Reading a nanobody interface with a bacterial AraC family protein

The starting design is a nanobody modelled against a bacterial protein containing an AraC family ligand binding domain, where it sits across several strands and neighbouring loops. All structures and outcomes here are computed, so even a believable effect on binding is only a prediction.

Target sequence: MLNEPRFPQGVEVERWKGFIKPHRVGLELKMIAEGLSPFCWSNGPGYRYSPHRHSRTQILYVLEGSITFTLPDSQAEVELRIGDRLLLPANVLHSAVVGSQGVTCLDAER

Starting nanobody: EVQLVESGGGTVQPGGSLRLSCEVSGTNFVINRMGWDRQAPGKQRELVATIFSNGRTDYADSVKGRFAISRDKDKNTVYLEMNNLKPEDTAVYYCDVSYSADEYSPAEESWGQGTQVTVSS

Computed backbone of the complex, before any changes:
């Protein structure tokens, strides 16, 4: 059984455990079943998102590629790969860098 | 980018009512969430009410039962009906929005310039 690492500042990561990689409709339905209203975004390799914070908790799934979040206040790094779920609490400062294959994410506020 | 224009603030006596509105305009955007924050003098900004694109609403405990948030889907306008107003509701009220420029853009947040609500005898 994999132990999920504990991330600081209330950040949670749930790794994908399926044998088959997820597809968009399946992840959207999963998020809708959680009560979320998902939207999709993507970017190319190496794209950098400047440090910022959101006023609401964010739930994010990686559909394609990868993205690494950095939490400057704790200096933690959180890499997300296909199927991984991030819970990012309200007001947590973060930046991100898109992986070498780009990234496509499904994202929602809780 | 979007522009937010709040209106409907003013001065009322305790127990009174006000209706705030906020129109969101701009080009090529999709609204993910609309809401209201407030900031009283010397206090930190706090969330008041939120309406999500799926229709779910959330309220701060201090306003639950007294305030109602709603949205006009056709005009990208959000409203806050404030009833049974109390002196502690005195604050600048800010409209807030979470939006995406297109399906390839992550959400961004924006706030209006605020509208003053004053509850005093």
């Amino acid at each position: 059984m994999l132990n999920e690492p504990r991330f600081p500042q209330g950040v949670e990561v749930e790794r994908w455990k399926g044998f088959i990689k997820p597809h968009r409709v399946g992840l959207e339905l999963k998020m809708i079943a959680e009560g979320l209203s998902p939207f999709c975004w993507s970017n190319g390799p190496g794209y950098r998102y400047s440090p910022h914070r959101h006023s609401r908790t964010q739930i994010l799934y990686v559909l394609e590629g990868s993205i690494t979040f950095t939490l400057p206040d704790s200096q933690a790094e959180v890499e997300l790969r296909i199927g991984d779920r991030l819970l990012l609490p309200a007001n947590v400062l973060h930046s991100a860098v898109v992986g070498s294959q780009g990234v496509t994410c499904l994202d929602a506020e809780r | 980018e979007v522009q937010l224009v709040e209106s409907g603030g003013g001065t009322v006596q305790p127990g009174g009512s006000l209706r705030l509105s906020c129109e969101v305009s701009g080009t090529n955007f999709v609204i993910n969430r609309m809401g209201w924050d407030r900031q009283a003098p010397g206090k930190q900004r706090e969330l008041v009410a939120t309406i999500f694109s799926n229709g779910r609403t959330d309220y701060a405990d201090s306003v639950k039962g007294r305030f109602a948030i709603s949205r006009d889907k056709d005009k990208n306008t959000v409203y806050l009906e404030m009833n049974n107003l109390k002196p502690e509701d005195t604050a600048v009220y800010y409209c807030d929005v979470s939006y995406s420029a297109d399906e390839y853009s992550p959400a961004e947040e924006s706030w209006g310039q605020g509208t003053q609500v004053t509850v005093s005898s």

Numbering runs sequentially along each chain, without an antibody scheme. The binder's CDR1 meets target F39, R56 and E109, while CDR2 reaches target S37, R56 and R110. CDR3 lies on target F39, W41 and Y49 and extends to the loop holding H54 and S55. Both chains have an R56 and an E109. Every mutation is in the binder, and each design is made from and compared with the best so far, called the template.

Q: Is binding predicted to be lost with R to I at position 33, S to M at 53, Y to W at 104 and S to D at 105? Binder R33 salt-bridges target E109 and rests against target R56, and binder S53 hydrogen-bonds to target S37. The two CDR3 residues graze the strand around target W41.

A: Yes, predicted binding declines steeply, and no reliable pose emerges. Removing the polar pairings is a plausible cause, but no single mutation can be blamed.

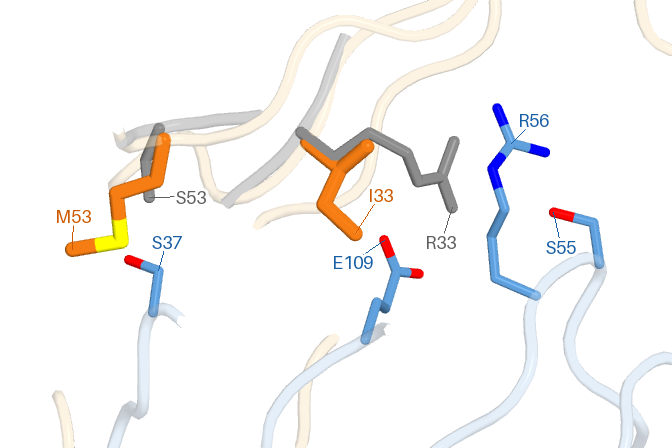
R to I at 33 and S to M at 53 are overlaid on the template's pose near target S37, S55, R56 and E109, with old side chains gray, new ones orange and target residues blue. The close-ups each come from a single predicted structure, whose polar contacts are dashed; the description keeps to bonds found in a majority of the models.

Q: Do R to G at position 33, R to E at 56, Y to D at 104 and S to Y at 105 leave modelled binding intact? Binder R33 pairs with target E109, binder R56 brushes target G35 and E109, and the CDR3 pair skims target W41.

A: No, they severely impair predicted binding, leaving the placement uncertain. Two positive charges go and two negative ones arrive, which may suit the area around target E109 poorly.

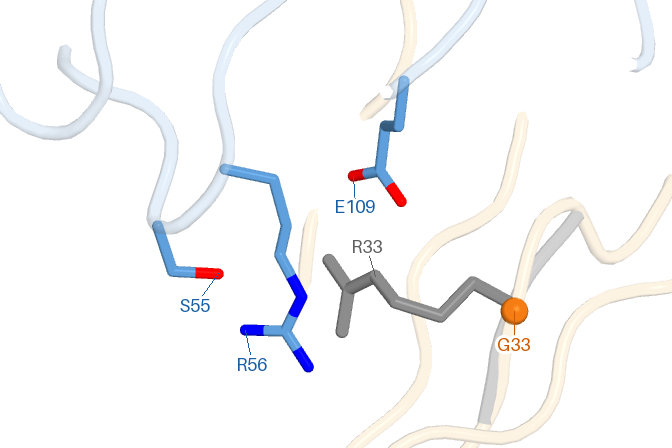
R to G at 33 is overlaid on the template's pose beside target S55, R56 and E109.

Q: What is the net predicted effect of S to T at position 98 with E to H at 103? In CDR3, S98 just reaches target E109, and E103 just reaches target C40 and W41.

A: There is essentially no net effect on predicted binding, so the template stays. Binder T98 packs against and hydrogen-bonds to target E109, and binder H103 makes a backbone hydrogen bond with target S42. Extra contacts need not add up to a better design.

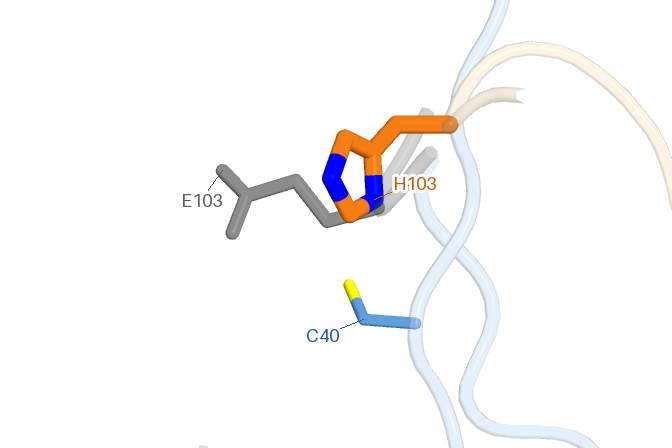
E to H at 103 is shown near target C40.

Q: Does R to E at position 33 disrupt the modelled association? This CDR1 arginine lies against target R56 and salt-bridges target E109.

A: Yes, predicted association is badly disrupted, with no dependable pose. Glutamate probably repels target E109, and any attraction to target R56 fails to compensate. Losing this arginine could also account for the failures with isoleucine and glycine.

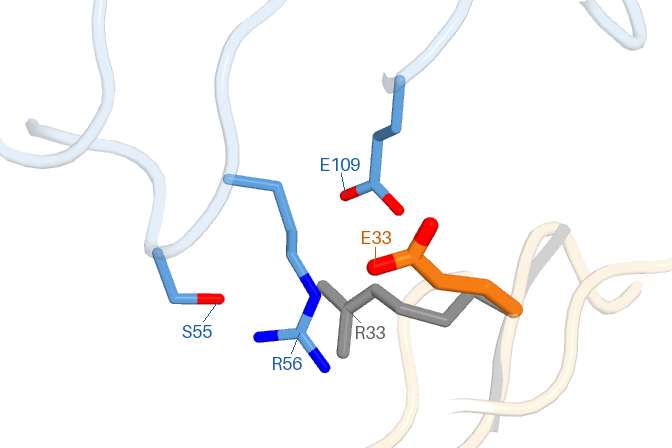
R to E at 33 is overlaid on the template's pose beside target S55, R56 and E109.

Q: Would T to I at position 57 disrupt predicted binding? This CDR2 threonine has no lasting contact with the target.

A: No, predicted binding looks undisturbed, and the template is unchanged. Isoleucine also stays clear of the target, which likely explains the tolerance, although nearby binder F52 now leans on target R56.

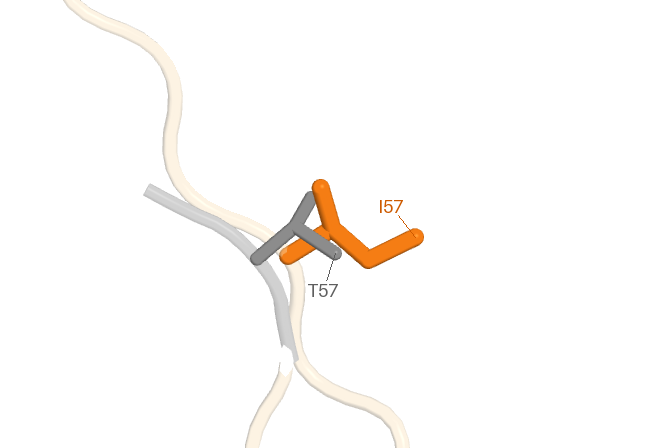
T to I at 57 is shown with no target residue near enough to draw.

Q: Is predicted binding lost with A to R at position 101? This CDR3 alanine makes no consistent target contact.

A: No, predicted binding is gained, and this design becomes the template. The arginine has no steady partner either. Elsewhere, binder D37 forms a salt bridge with target R56, and binder R33 stops packing on target E109. The effect may be indirect, and the contacts do not clearly explain it.

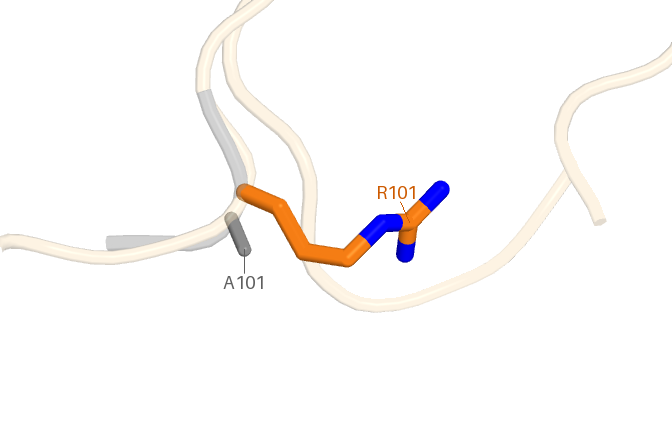
A to R at 101 is shown with no target residue within drawing range.

Q: Does P to N at position 106 leave predicted binding intact? This CDR3 proline rests on the aromatic rings of target W41 and Y49.

A: No, it greatly impairs predicted binding, and no trustworthy pose remains. Proline offers a nonpolar ring and restrains the loop, so a flexible, polar asparagine probably sacrifices both fit and shape.

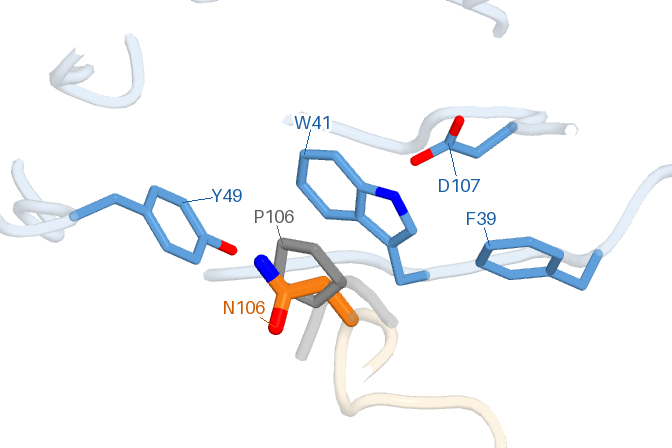
P to N at 106 is shown among target F39, W41, Y49 and D107.

Q: What is the net predicted effect of F to Q at position 52 with E to D at 109? Binder F52, in CDR2, packs against target E109 and R110. Binder E109, in CDR3, lies against target H54 and S55 and hydrogen-bonds to the serine's side chain and backbone.

A: The prediction is a net loss in binding. Binder D109 keeps the hydrogen bonds but no longer packs on target S55, while Q52 only brushes the target. Binder T50 lets go of target R56, and binder S53 loses its bond to target S37. A loosened CDR2 may be responsible, though the mutations are not separated.

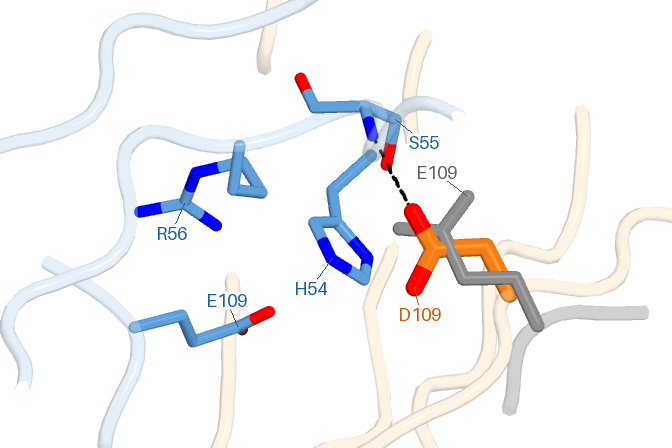
E to D at 109 is shown beside target H54, S55, R56 and E109.

Q: Does R to E at position 56 disrupt the modelled association? This CDR2 arginine hydrogen-bonds to the backbone of target G35.

A: Yes, predicted association is severely disrupted, and the binder finds no convincing placement. Glutamate cannot donate a hydrogen bond to a backbone carbonyl, and it probably brings an unwelcome negative charge near target E109.

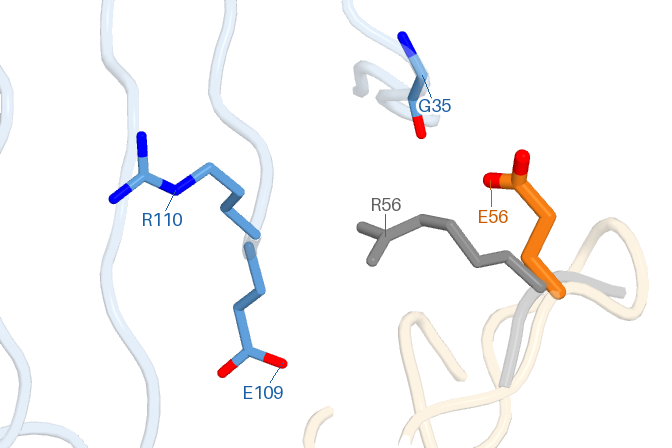
R to E at 56 is overlaid on the template's pose near target G35, E109 and R110.

Q: Would S to H at position 53 disrupt predicted binding? This CDR2 serine hydrogen-bonds to target S37.

A: Yes, predicted binding is weakened. Histidine keeps the bond and adds packing on target S37, but its bulk may nudge the binder. Binder F52 trades target R110 for S37, and binder E109 stops packing on target H54. New contacts at target G35 and S55 apparently do not compensate.

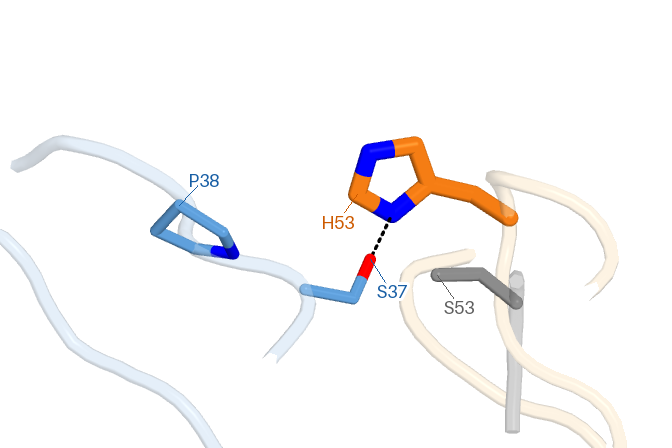
S to H at 53 is shown next to target S37 and P38.

Q: Is predicted binding lost with N to R at position 32, T to G at 50, E to A at 103 and A to W at 107? Binder N32 and A107 rest on target F39, binder T50 touches and hydrogen-bonds to target R56, and binder E103 bonds backbone to backbone with target S42.

A: No, predicted binding is gained, and all four mutations enter the template. Binder R32 and A103 keep their predecessors' contacts, while G50 gives its up. Binder W107 spreads across target F39, H54, Q58, D107, A108 and E109. Binder S98 gains a hydrogen bond to target E109, and binder R33 packs there instead of salt-bridging. The tryptophan's reach is suggestive, but the gain belongs to the group.

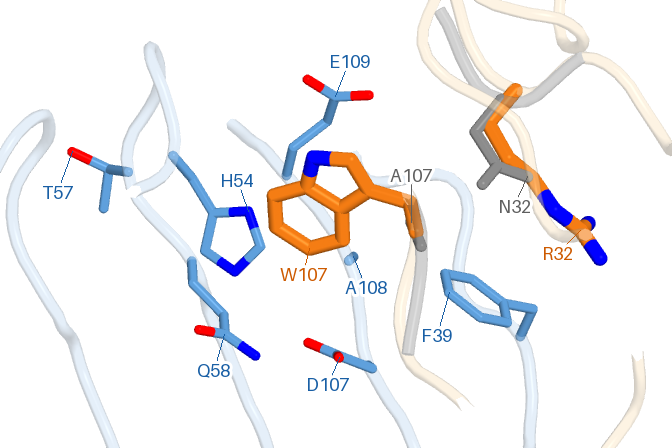
A to W at 107 and N to R at 32 are shown with target residues including F39, H54, Q58 and E109.

Q: Does W to F at position 107 leave predicted binding intact? This CDR3 tryptophan spans the surface from target F39 to H54, Q58 and E109.

A: No, it impairs predicted binding. Phenylalanine packs only on target F39. In this template, the smaller ring seems to carry aromatic bulk without matching tryptophan's reach.

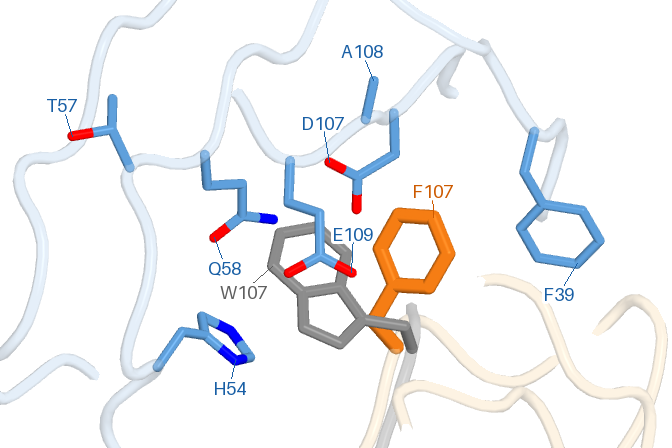
W to F at 107 is shown with target residues including F39, H54, Q58 and E109.

Q: What is the net predicted effect of A to P at position 103? The backbone of this CDR3 alanine hydrogen-bonds with that of target S42.

A: No net effect is predicted, and alanine stays. Proline, which lacks a backbone NH, merely grazes target C40. Binder Y104 takes over the bond with target S42 while losing those to target N43 and Y49, so the loop seems able to adjust.

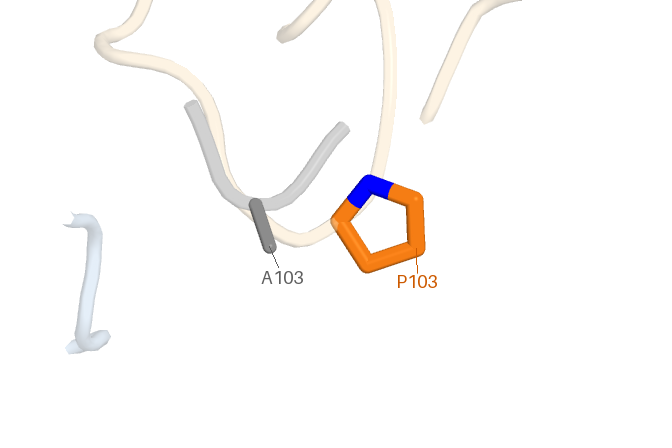
A to P at 103 is shown without target residues, as none lies close enough.

Q: Does R to Q at position 56 disrupt the modelled association? Binder R56 touches target G35, hydrogen-bonds to its backbone and sits near the like-charged target R56.

A: No, predicted association is unaffected, and the template keeps arginine. Glutamine preserves the bond to target G35, shedding both the packing and the like-charge pairing. Taken with the glutamate result, this suggests that donating a hydrogen bond matters more here than carrying positive charge.

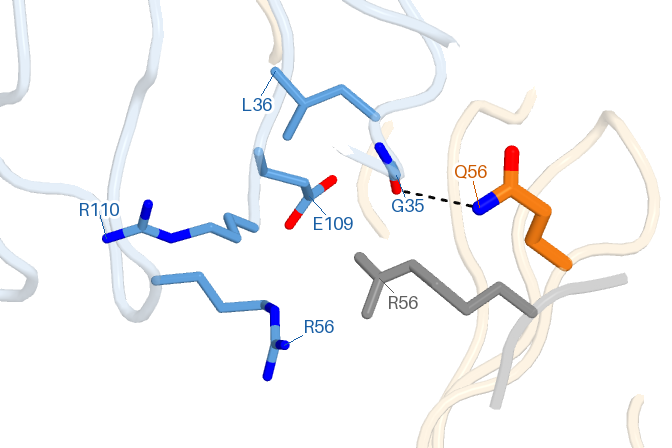
R to Q at 56 is shown near target G35, L36, R56, E109 and R110.

Q: Would S to A at position 98 disrupt predicted binding? This CDR3 serine hydrogen-bonds to target E109.

A: No, it enhances predicted binding and joins the template. Alanine hardly touches target E109, but binder R33 regains its salt bridge there. Binder L47 returns to target R56, and the backbone bond with target S42 passes from binder A103 to Y104. Removing the hydroxyl, which threonine also carries, may free the target glutamate for the arginine.

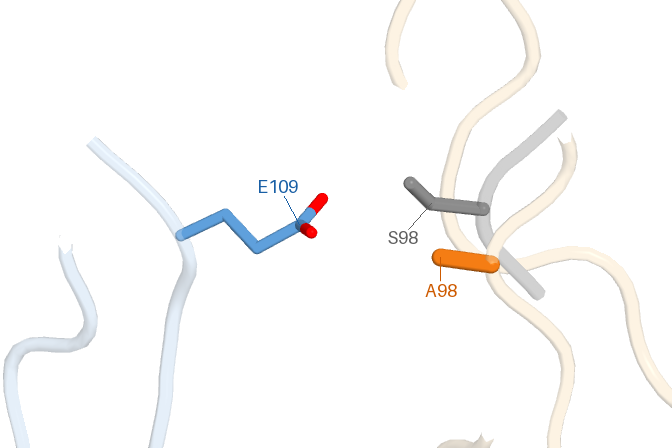
S to A at 98 is shown beside target E109.

Q: Is predicted binding lost with G to S at position 50 and F to I at 52? In CDR2, G50 skims target R56, and F52 lies against target R56 and E109.

A: Yes, predicted binding declines sharply. Binder S50 still only skims target R56, I52 just grazes target G35, and binder D58 loses its salt bridge with target R56. Both designs that replace F52 fare worse, suggesting its flat ring suits these long side chains, but neither changes it alone.

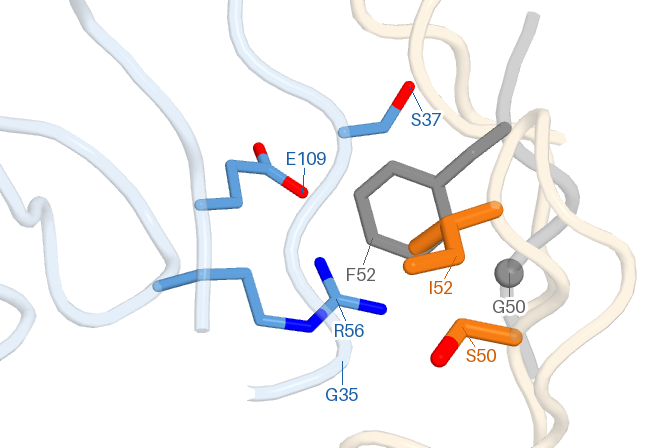
F to I at 52 and G to S at 50 are shown near target G35, S37, R56 and E109.

Q: Does D to H at position 58 leave predicted binding intact? This CDR2 aspartate salt-bridges target R56.

A: No, it impairs predicted binding. Histidine still hydrogen-bonds to target R56, but a mostly neutral ring is probably a poorer partner for arginine than a carboxylate.

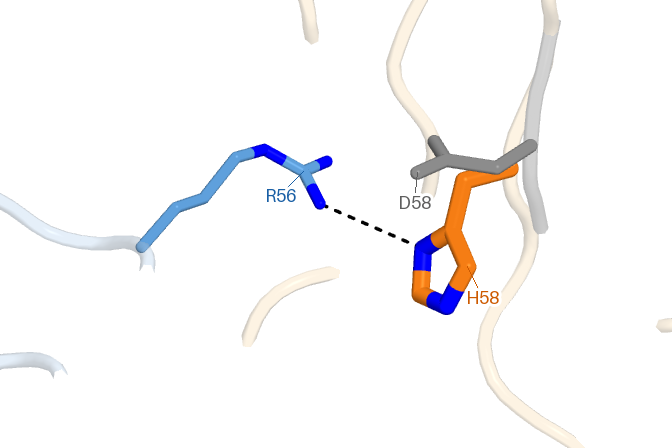
D to H at 58 is shown beside target R56.

Q: What is the net predicted effect of D to E at position 96 with W to A at 107? In CDR3, D96 just reaches target S55. Binder W107 covers target F39, H54, Q58, D107 and E109 and hydrogen-bonds to H54.

A: The prediction is a net gain in binding, and both mutations enter the template. The longer E96 hydrogen-bonds to target S55, and binder R56 adds a bond to the backbone of target E109. Binder A107 only brushes target F39 and H54. The tryptophan is thus dispensable in this combination, though neither mutation can be credited alone.

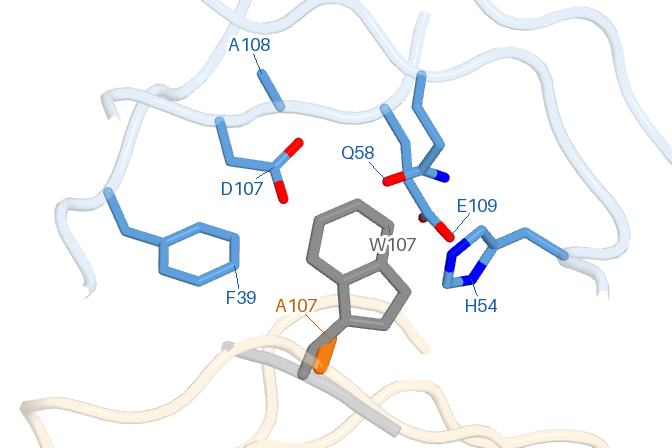
W to A at 107 is shown with target residues including F39, H54, Q58 and E109.

Q: Does E to Q at position 109 disrupt the modelled association? Binder E109 lies against target H54 and S55 and hydrogen-bonds to the serine's side chain and backbone, despite the nearby target E109.

A: Yes, predicted association is heavily disrupted. The pose shifts, and binder Q109 bonds to target N43 instead. Binder R33 loses its bond to target S55, and binder S53 and N54 leave target S37. Since aspartate keeps the bonds to target S55, a carboxylate probably anchors this spot.

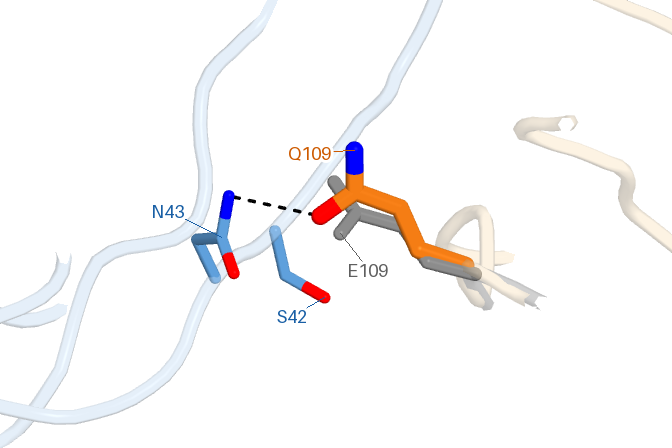
E to Q at 109 is shown near target S42 and N43, with the template overlaid on the variant's pose.

The best design overall carries R32, G50, E96, A98, R101 and A103, with position 107 back at its original alanine. It is predicted to bind far better than the start, with a confidently modelled interface.

Final nanobody: EVQLVESGGGTVQPGGSLRLSCEVSGTNFVIRRMGWDRQAPGKQRELVAGIFSNGRTDYADSVKGRFAISRDKDKNTVYLEMNNLKPEDTAVYYCEVAYSRDAYSPAEESWGQGTQVTVSS

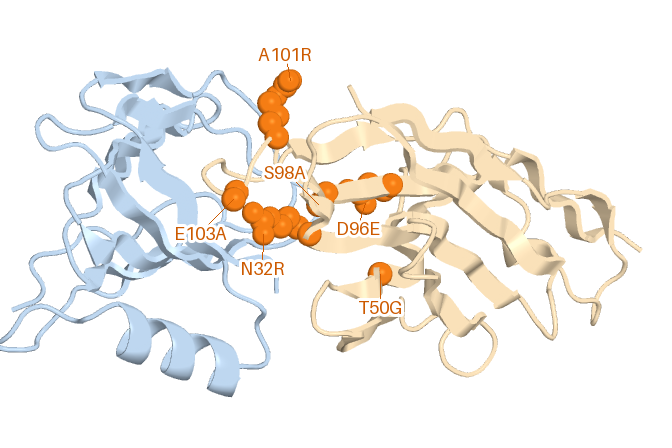
The whole final complex is shown with the target pale blue, the binder pale orange and side chains that differ from the start as orange spheres.

Against this target, the predictions favor arginine at binder position 33 facing target E109, proline at 106 on target W41 and Y49, and a carboxylate at 109 gripping target S55. In CDR2 they favor a small serine at 53 for target S37, a hydrogen-bond donor at 56 for the backbone of target G35, and aspartate at 58 for target R56. Alanine at 98 and arginine at 101 each help, apparently indirectly. Phenylalanine at 52 and glutamate at 96 have support only from combined mutations. Positions 57 and 103 tolerate the changes tried, and 107 does well as tryptophan or, alongside E96, as alanine. The predictions argue against negative charge at binder positions 33 and 56, neutral replacements for the acids at 58 and 109, bulk at 53, and a polar substitute for the proline at 106.